The target, a helix-turn-helix domain-containing protein from Paraburkholderia: MGIGDRLKEERVRLGYTQPDFAALVGASKSSLIRWEAGTKSPDIAHLAEWSTVGLDVLYVATGTRSQPLESTLTKEEEVLLDNYRHSAPEDQAVVRRTASAVAKPRKRSSAA

The starting design, a 67-residue minibinder: MSRRERHVRRVRARLARLGLSPRGEAVAAEVLDLLADGVPNDAAMLYVASEGDPELYRRIRAVLYAN

Predicted structure:
Amino acid sequence: MGIGDRLKEERVRLGYTQPDFAALVGASKSSLIRWEAGTKSPDIAHLAEWSTVGLDVLYVATGTRSQPLESTLTKEEEVLLDNYRHSAPEDQAVVRRTASAVAKPRKRSSAA
Amino acid sequence: MSRRERHVRRVRARLARLGLSPRGEAVAAEVLDLLADGVPNDAAMLYVASEGDPELYRRIRAVLYAN
Repeated sequence: MGIGDRLKEERVRLGYTQPDFAALVGASKSSLIRWEAGTKSPDIAHLAEWSTVGLDVLYVATGTRSQPLESTLTKEEEVLLDNYRHSAPEDQAVVRRTASAVAKPRKRSSAA
Repeated sequence: MSRRERHVRRVRARLARLGLSPRGEAVAAEVLDLLADGVPNDAAMLYVASEGDPELYRRIRAVLYAN
């Protein structure tokens, strides 16, 4: 499965026709047909423009899907960050100090 | 001459005999250009389908898949 096949997959996933998808980046539908057939490839600028409507550039280029940053956080962690970001600066400082204080590194007491 | 170039030349000659309208000739010219770039028949026919002319589609298809 090549770049052109993955480009087509992303277009279909995003719900665009070939003419409409080509128009998003100022290309002709013939150019998109060539790109999806694999006889030519789009420029990096085309991929960058499509990323603004949700195309996974890493997947198209490599076959490896991008992992969204927020997918590495639990829902509780997401809520915590959202609450922190919407707190006043003085309250954010309290949250940071509290997090530092309750984080328990396992250290030996300094008995030396 | 490569096999692809012979195919394009054959298709061009057959399309020229269809007596297409000026619009149809423009579509046929783009199909030939796609084929020259190595686009397979079925992908080139997607271009024709997107033009929204069922009769033109049938006529061009018959040429591309002749034999």

The target site considered here comprises Q18, P19, K29, S30, I33, R34 and A37 in helices, and T39 and K40 in a loop. All changes are to the binder, and each variant is built on and compared with the best so far, the working design. Every structure and binding outcome is a computed prediction, never an assay result.

Problem: Are D to E at position 37 and S to R at position 50 harmful or helpful?

Solution: Harmful, the prediction suggests. Helix 2 gets a longer acid and helix 3 a positive charge, but neither the starting design nor this variant docks convincingly, so contacts offer no explanation.

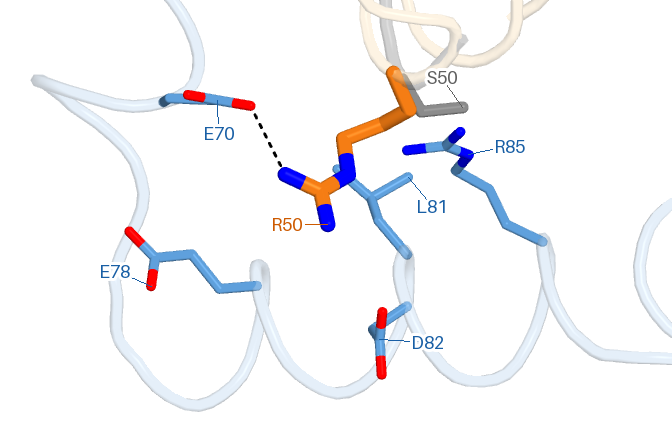
S to R at position 50 near target E78, D82 and R85, with the old side chain gray, the new one orange and target residues blue. These views use one predicted model apiece and draw its polar contacts as dashes; only those that persist from model to model count as bonds in the text.

Problem: Would D to E at position 37 with Y to F at position 47 make a stronger or a weaker candidate?

Solution: Weaker, as modelled. Position 47, in helix 3, keeps its ring and loses its hydroxyl, and the binder's placement stays uncertain.

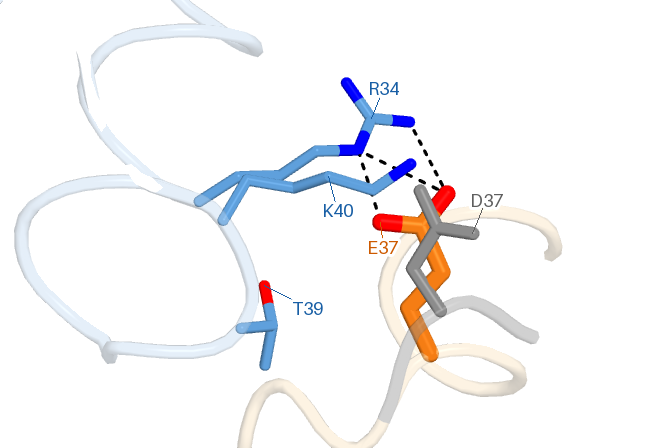
D to E at position 37, with target R34, T39 and K40.

Problem: Would D to E at position 37 with N to Q at position 67 strengthen the binder's grip?

Solution: No, the predicted grip weakens. Both side chains lengthen without altering their chemistry, the second at the chain's end, and no reliable interface appears.

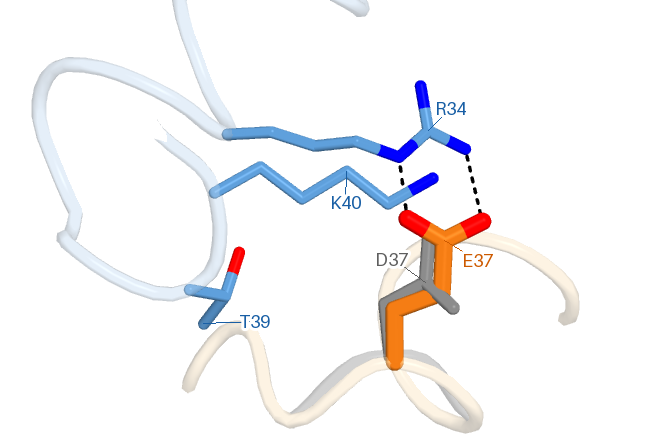
D to E at position 37, beside target R34, T39 and K40.

Problem: How do D to N at position 37, P to S at position 40 and Y to D at position 47 alter recognition?

Solution: Predicted recognition worsens. Helix 2 loses a charge, the following loop loses a rigid proline, and an acid replaces a ring in helix 3. Without a trustworthy pose, the cause is unclear.

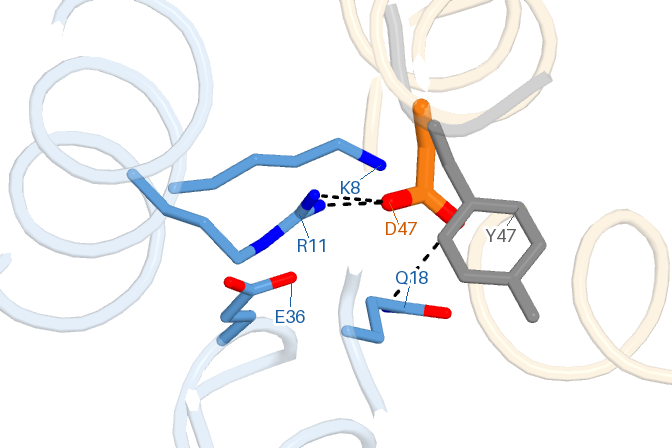
Y to D at position 47, with target K8, R11, Q18 and E36.

Problem: Are D to F at position 37 and S to A at position 50 harmful or helpful?

Solution: Harmful, by prediction. Both positions become nonpolar, and the binder still finds no definite place on the target.

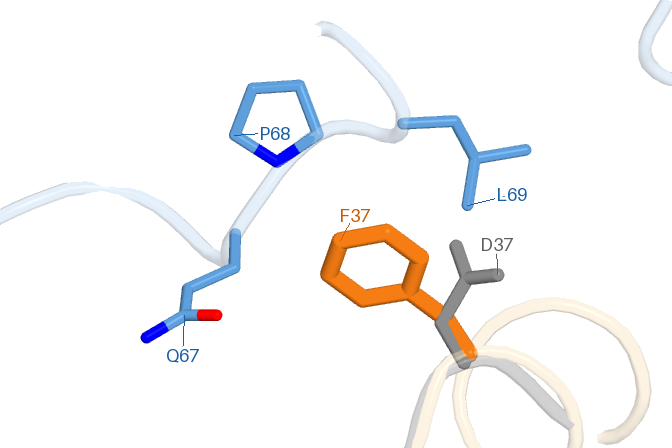
D to F at position 37, with target Q67, P68 and L69.

Problem: Would A to L at position 43 with E to K at position 51 make a stronger or a weaker candidate?

Solution: Weaker, the modelling suggests. Added bulk and a reversed charge in helix 3 leave docking unresolved, so the starting sequence remains the working design.

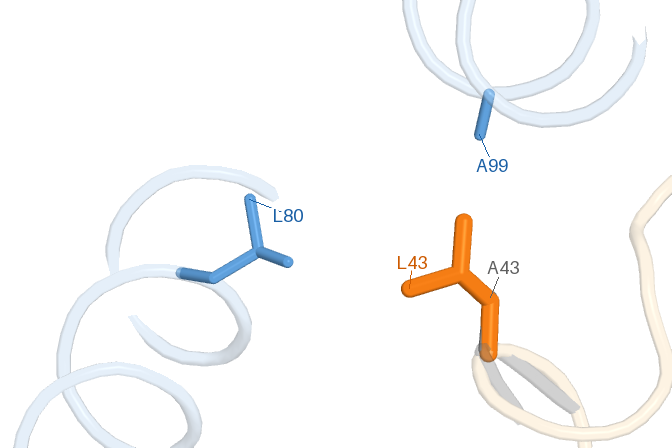
A to L at position 43, with target L80 and A99.

Problem: Would D to S at position 33 with A to D at position 43 strengthen the grip?

Solution: Yes, predicted binding strengthens greatly, and a confident pose emerges. Binder S33, in helix 2, hydrogen-bonds to target R34, while binder D43, in helix 3, rests against target A37. A small hydroxyl is a plausible partner for arginine, but either change could be responsible. Both enter the working design.

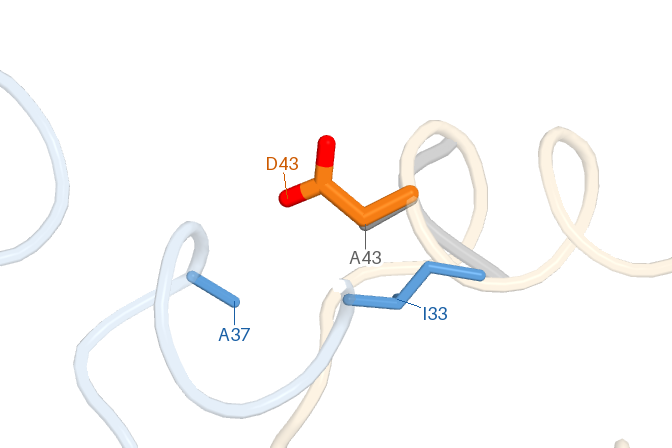
A to D at position 43, with target I33 and A37.

Problem: How do L to T at position 46 and S to D at position 50 alter recognition?

Solution: Predicted recognition improves. Where binder L46 only leans on target Q18, threonine hydrogen-bonds to it. Binder S50 touches and hydrogen-bonds to target K29; aspartate forms a salt bridge with that lysine and packs against both it and target P19. The backbone of binder Y47 also gains a hydrogen bond to K29. Better matching of polar groups probably helps, and both changes are kept.

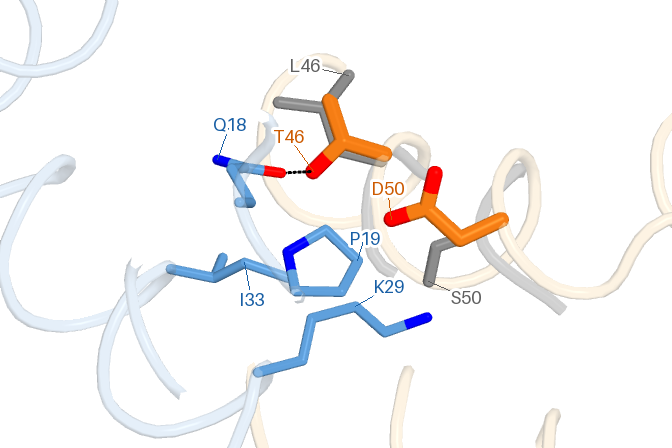
S to D at position 50 and L to T at position 46, with target Q18, P19, K29 and I33.

Problem: Are L to M at position 34 and G to N at position 38 harmful or helpful?

Solution: Very harmful, as computed. Binder L34, in helix 2, lies against target I33 and R34, whereas methionine lies against S30 and I33. Loop position 38 just grazes target T39 either way. Binder E51 also loses its salt bridge with target K29, so a small shift may be spreading across the interface.

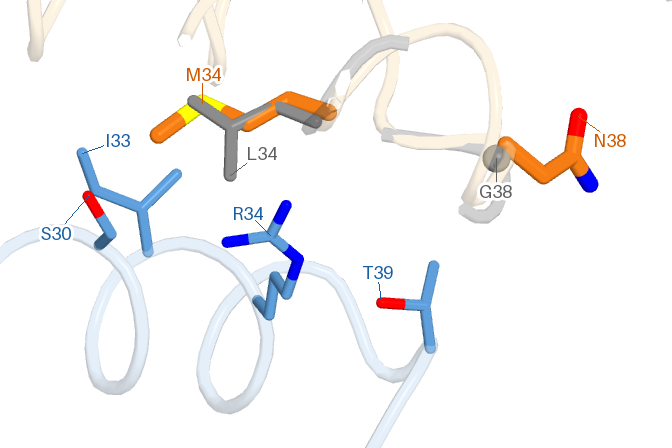
L to M at position 34 and G to N at position 38, with target S30, I33, R34 and T39.

Problem: Would E to L at position 30, D to N at position 43 and Y to H at position 47 make a stronger or a weaker candidate?

Solution: Far weaker, by prediction, with no dependable pose. In the working design, binder E30 hydrogen-bonds to target S30 and pairs with R34, which a leucine side chain cannot do. Binder Y47 covers target K29 and I33, and histidine offers less surface. Binder D43 only brushes the target. The three effects cannot be separated.

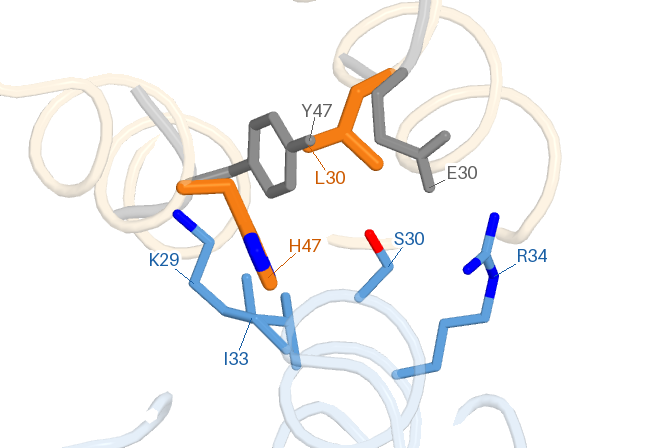
Y to H at position 47 and E to L at position 30, overlaid on the earlier pose with target K29, S30, I33 and R34.

Problem: Would D to I at position 43 with D to G at position 50 strengthen the grip?

Solution: No, the modelled grip weakens sharply and docking becomes uncertain. Glycine removes the side chain that meets target P19 and K29, and may loosen helix 3. Position 43 only skims target I33 and A37, but its change may matter too.

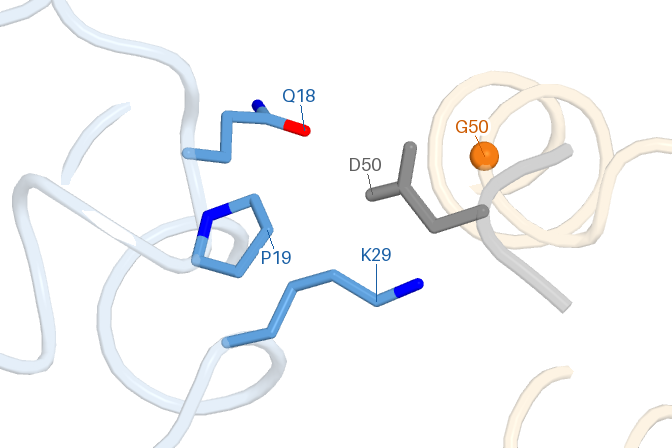
D to G at position 50, with target Q18, P19 and K29.

Problem: How do L to A at position 34, T to G at position 46 and D to E at position 50 alter recognition?

Solution: Predicted recognition worsens greatly, leaving no settled pose. Alanine has little bulk to set against target I33 and R34, and glycine lacks threonine's hydroxyl for target Q18. Glutamate preserves the charge facing target K29, which appears insufficient alongside those losses.

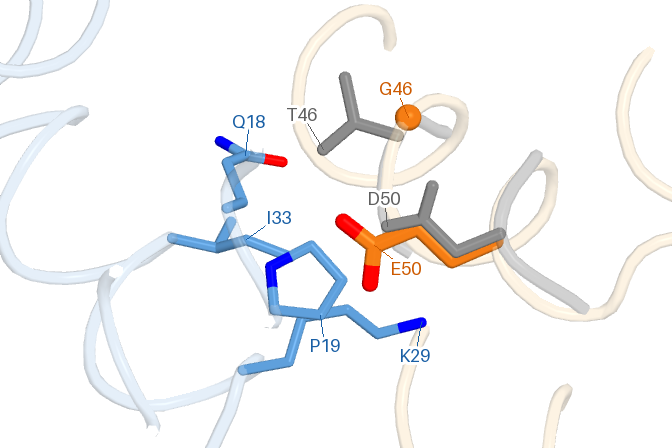
D to E at position 50 and T to G at position 46, overlaid on the earlier pose with target Q18, P19, K29 and I33.

Problem: Are A to R at position 26, V to I at position 27 and N to D at position 41 harmful or helpful?

Solution: Helpful, the prediction suggests. None of these positions holds a steady target contact before or after, and binder E30 even loses its packing on target S30 and its salt bridge with R34. Contacts do not explain the gain; steadier helices 2 and 3 are one possibility. All three changes are carried forward.

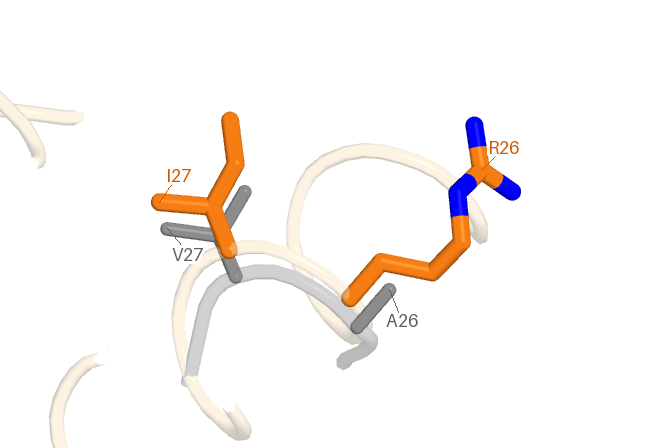
A to R at position 26 and V to I at position 27, with no target residue near enough to draw.

Problem: Would D to I at position 37, G to V at position 38 and D to E at position 43 make a stronger or a weaker candidate?

Solution: Much weaker, as modelled, and the pose becomes unreliable. Isoleucine cannot replace the salt bridge from binder D37 to target R34. The other two positions make only glancing contact, though valine may strain a loop shaped around glycine.

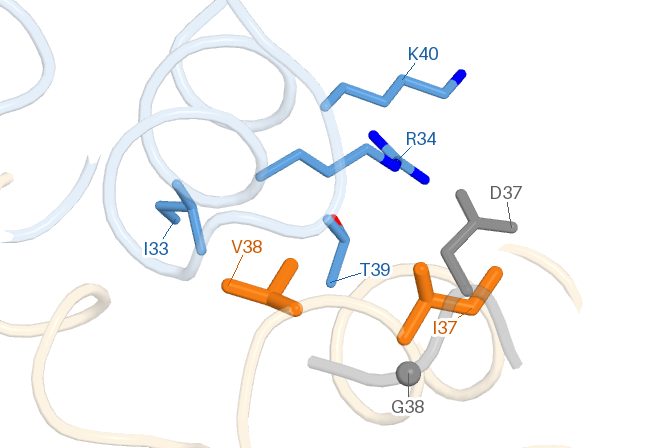
D to I at position 37 and G to V at position 38, overlaid on the earlier pose with target I33, R34, T39 and K40.

Problem: Would V to A at position 39 with D to R at position 50 strengthen the grip?

Solution: No, the predicted grip is far weaker, and the binder sits differently. Its loop residue V39 packs against target R34 and A37, whereas alanine keeps no steady contact. Binder D50 lies against target P19 and K29, now without a salt bridge, while arginine merely grazes A23 and L24. Repulsion from K29 and lost packing could both contribute.

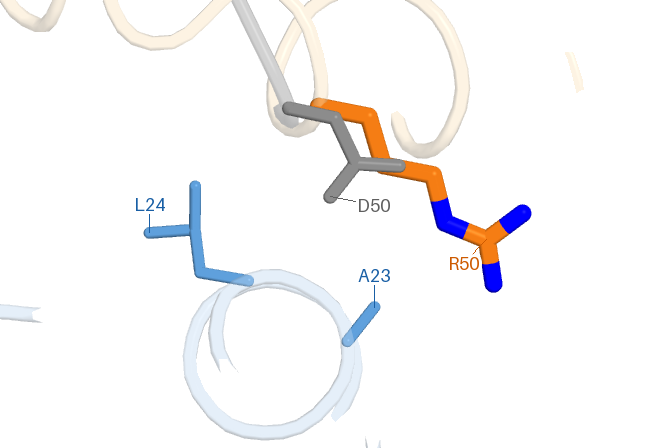
D to R at position 50, with target A23 and L24 and the old binder overlaid on the new pose.

Problem: How do T to E at position 46 and D to S at position 50 alter recognition?

Solution: Predicted recognition is about the same. Glutamate keeps the hydrogen bond to target Q18, packs against it and adds a salt bridge with target K8, but nears the like-charged target E36. Serine retains the packing on target P19 and K29 and hydrogen-bonds to the lysine. Gains and costs may cancel, and the working design stays.

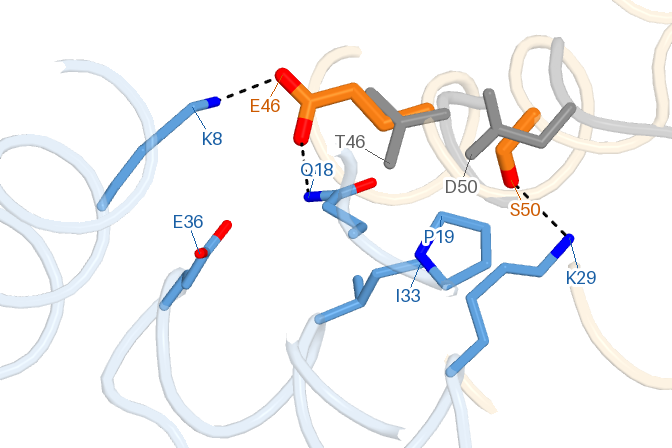
T to E at position 46 and D to S at position 50, with target K8, Q18, P19, K29, I33 and E36.

Problem: Are L to K at position 34, D to N at position 37 and P to I at position 40 harmful or helpful?

Solution: Severely harmful, by prediction, with no credible pose. Lysine brings positive charge to where leucine packs against target S30, I33 and R34, while asparagine gives up the salt bridge to that arginine. Binder P40 scarcely meets target A37, but may shape the loop.

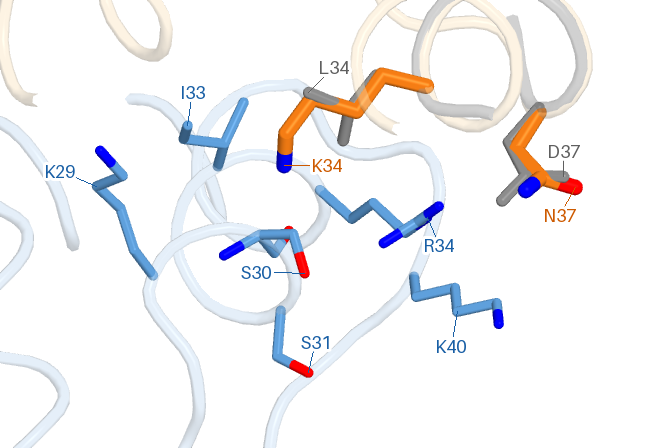
L to K at position 34 and D to N at position 37, overlaid on the earlier pose with target K29, S30, I33 and R34.

Problem: Would S to I at position 33, V to S at position 39 and P to D at position 40 make a stronger or a weaker candidate?

Solution: Far weaker, as computed, with placement again uncertain. Isoleucine lacks the hydroxyl that bonds to target R34, serine gives up valine's nonpolar surface against target R34 and A37, and the loop loses its proline. Any of these could contribute.

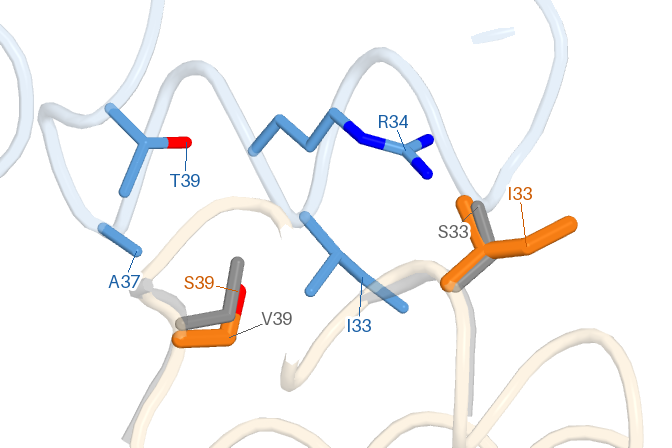
V to S at position 39 and S to I at position 33, overlaid on the earlier pose with target I33, R34, A37 and T39.

Problem: Would D to S at position 37, G to Q at position 38 and Y to W at position 47 strengthen the grip?

Solution: No, the predicted grip weakens greatly and no firm pose remains. Serine forfeits the salt bridge to target R34, glutamine replaces the flexible glycine near target T39, and tryptophan may be too bulky where tyrosine fits against target K29, S30 and I33.

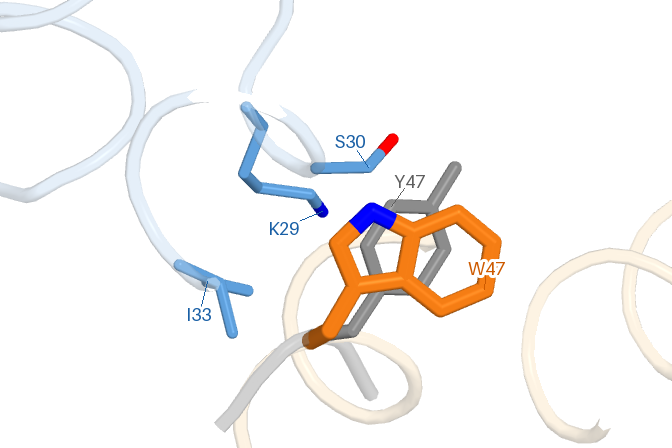
Y to W at position 47, with target K29, S30 and I33.

The best design overall has a confidently modelled interface and is predicted to bind far better than the start. It carries the changes to R26, I27, S33, D41, D43, T46 and D50.

Its sequence: MSRRERHVRRVRARLARLGLSPRGERIAAEVLSLLADGVPDDDAMTYVADEGDPELYRRIRAVLYAN

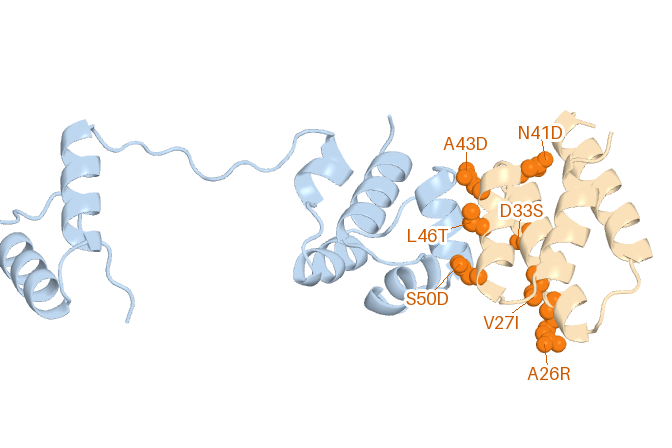
The final complex, with the target pale blue, the binder pale orange and side chains that differ from the start as orange spheres.

The predictions favor a binder that surrounds target R34 and K29 with polar partners and covers I33 with nonpolar surface. Around target R34, that means a small hydroxyl at binder position 33, leucine at 34, an acid at 37, and valine at 39 reaching A37. Around target K29, it means tyrosine at 47, which shares I33 with the leucine, an acid at 51, and a short polar side chain at 50 against P19. Position 46 suits a hydrogen-bonding partner for target Q18; glutamate there with serine at 50 does about as well as threonine with aspartate.

The predictions disfavor positive charge at 34 or 50, glycine at 46 or 50, removing the acid at 37, and replacing L34, Y47 or the loop residues at 38 to 40. Every variant combines changes, so these preferences are inferences from groups of changes and their contacts.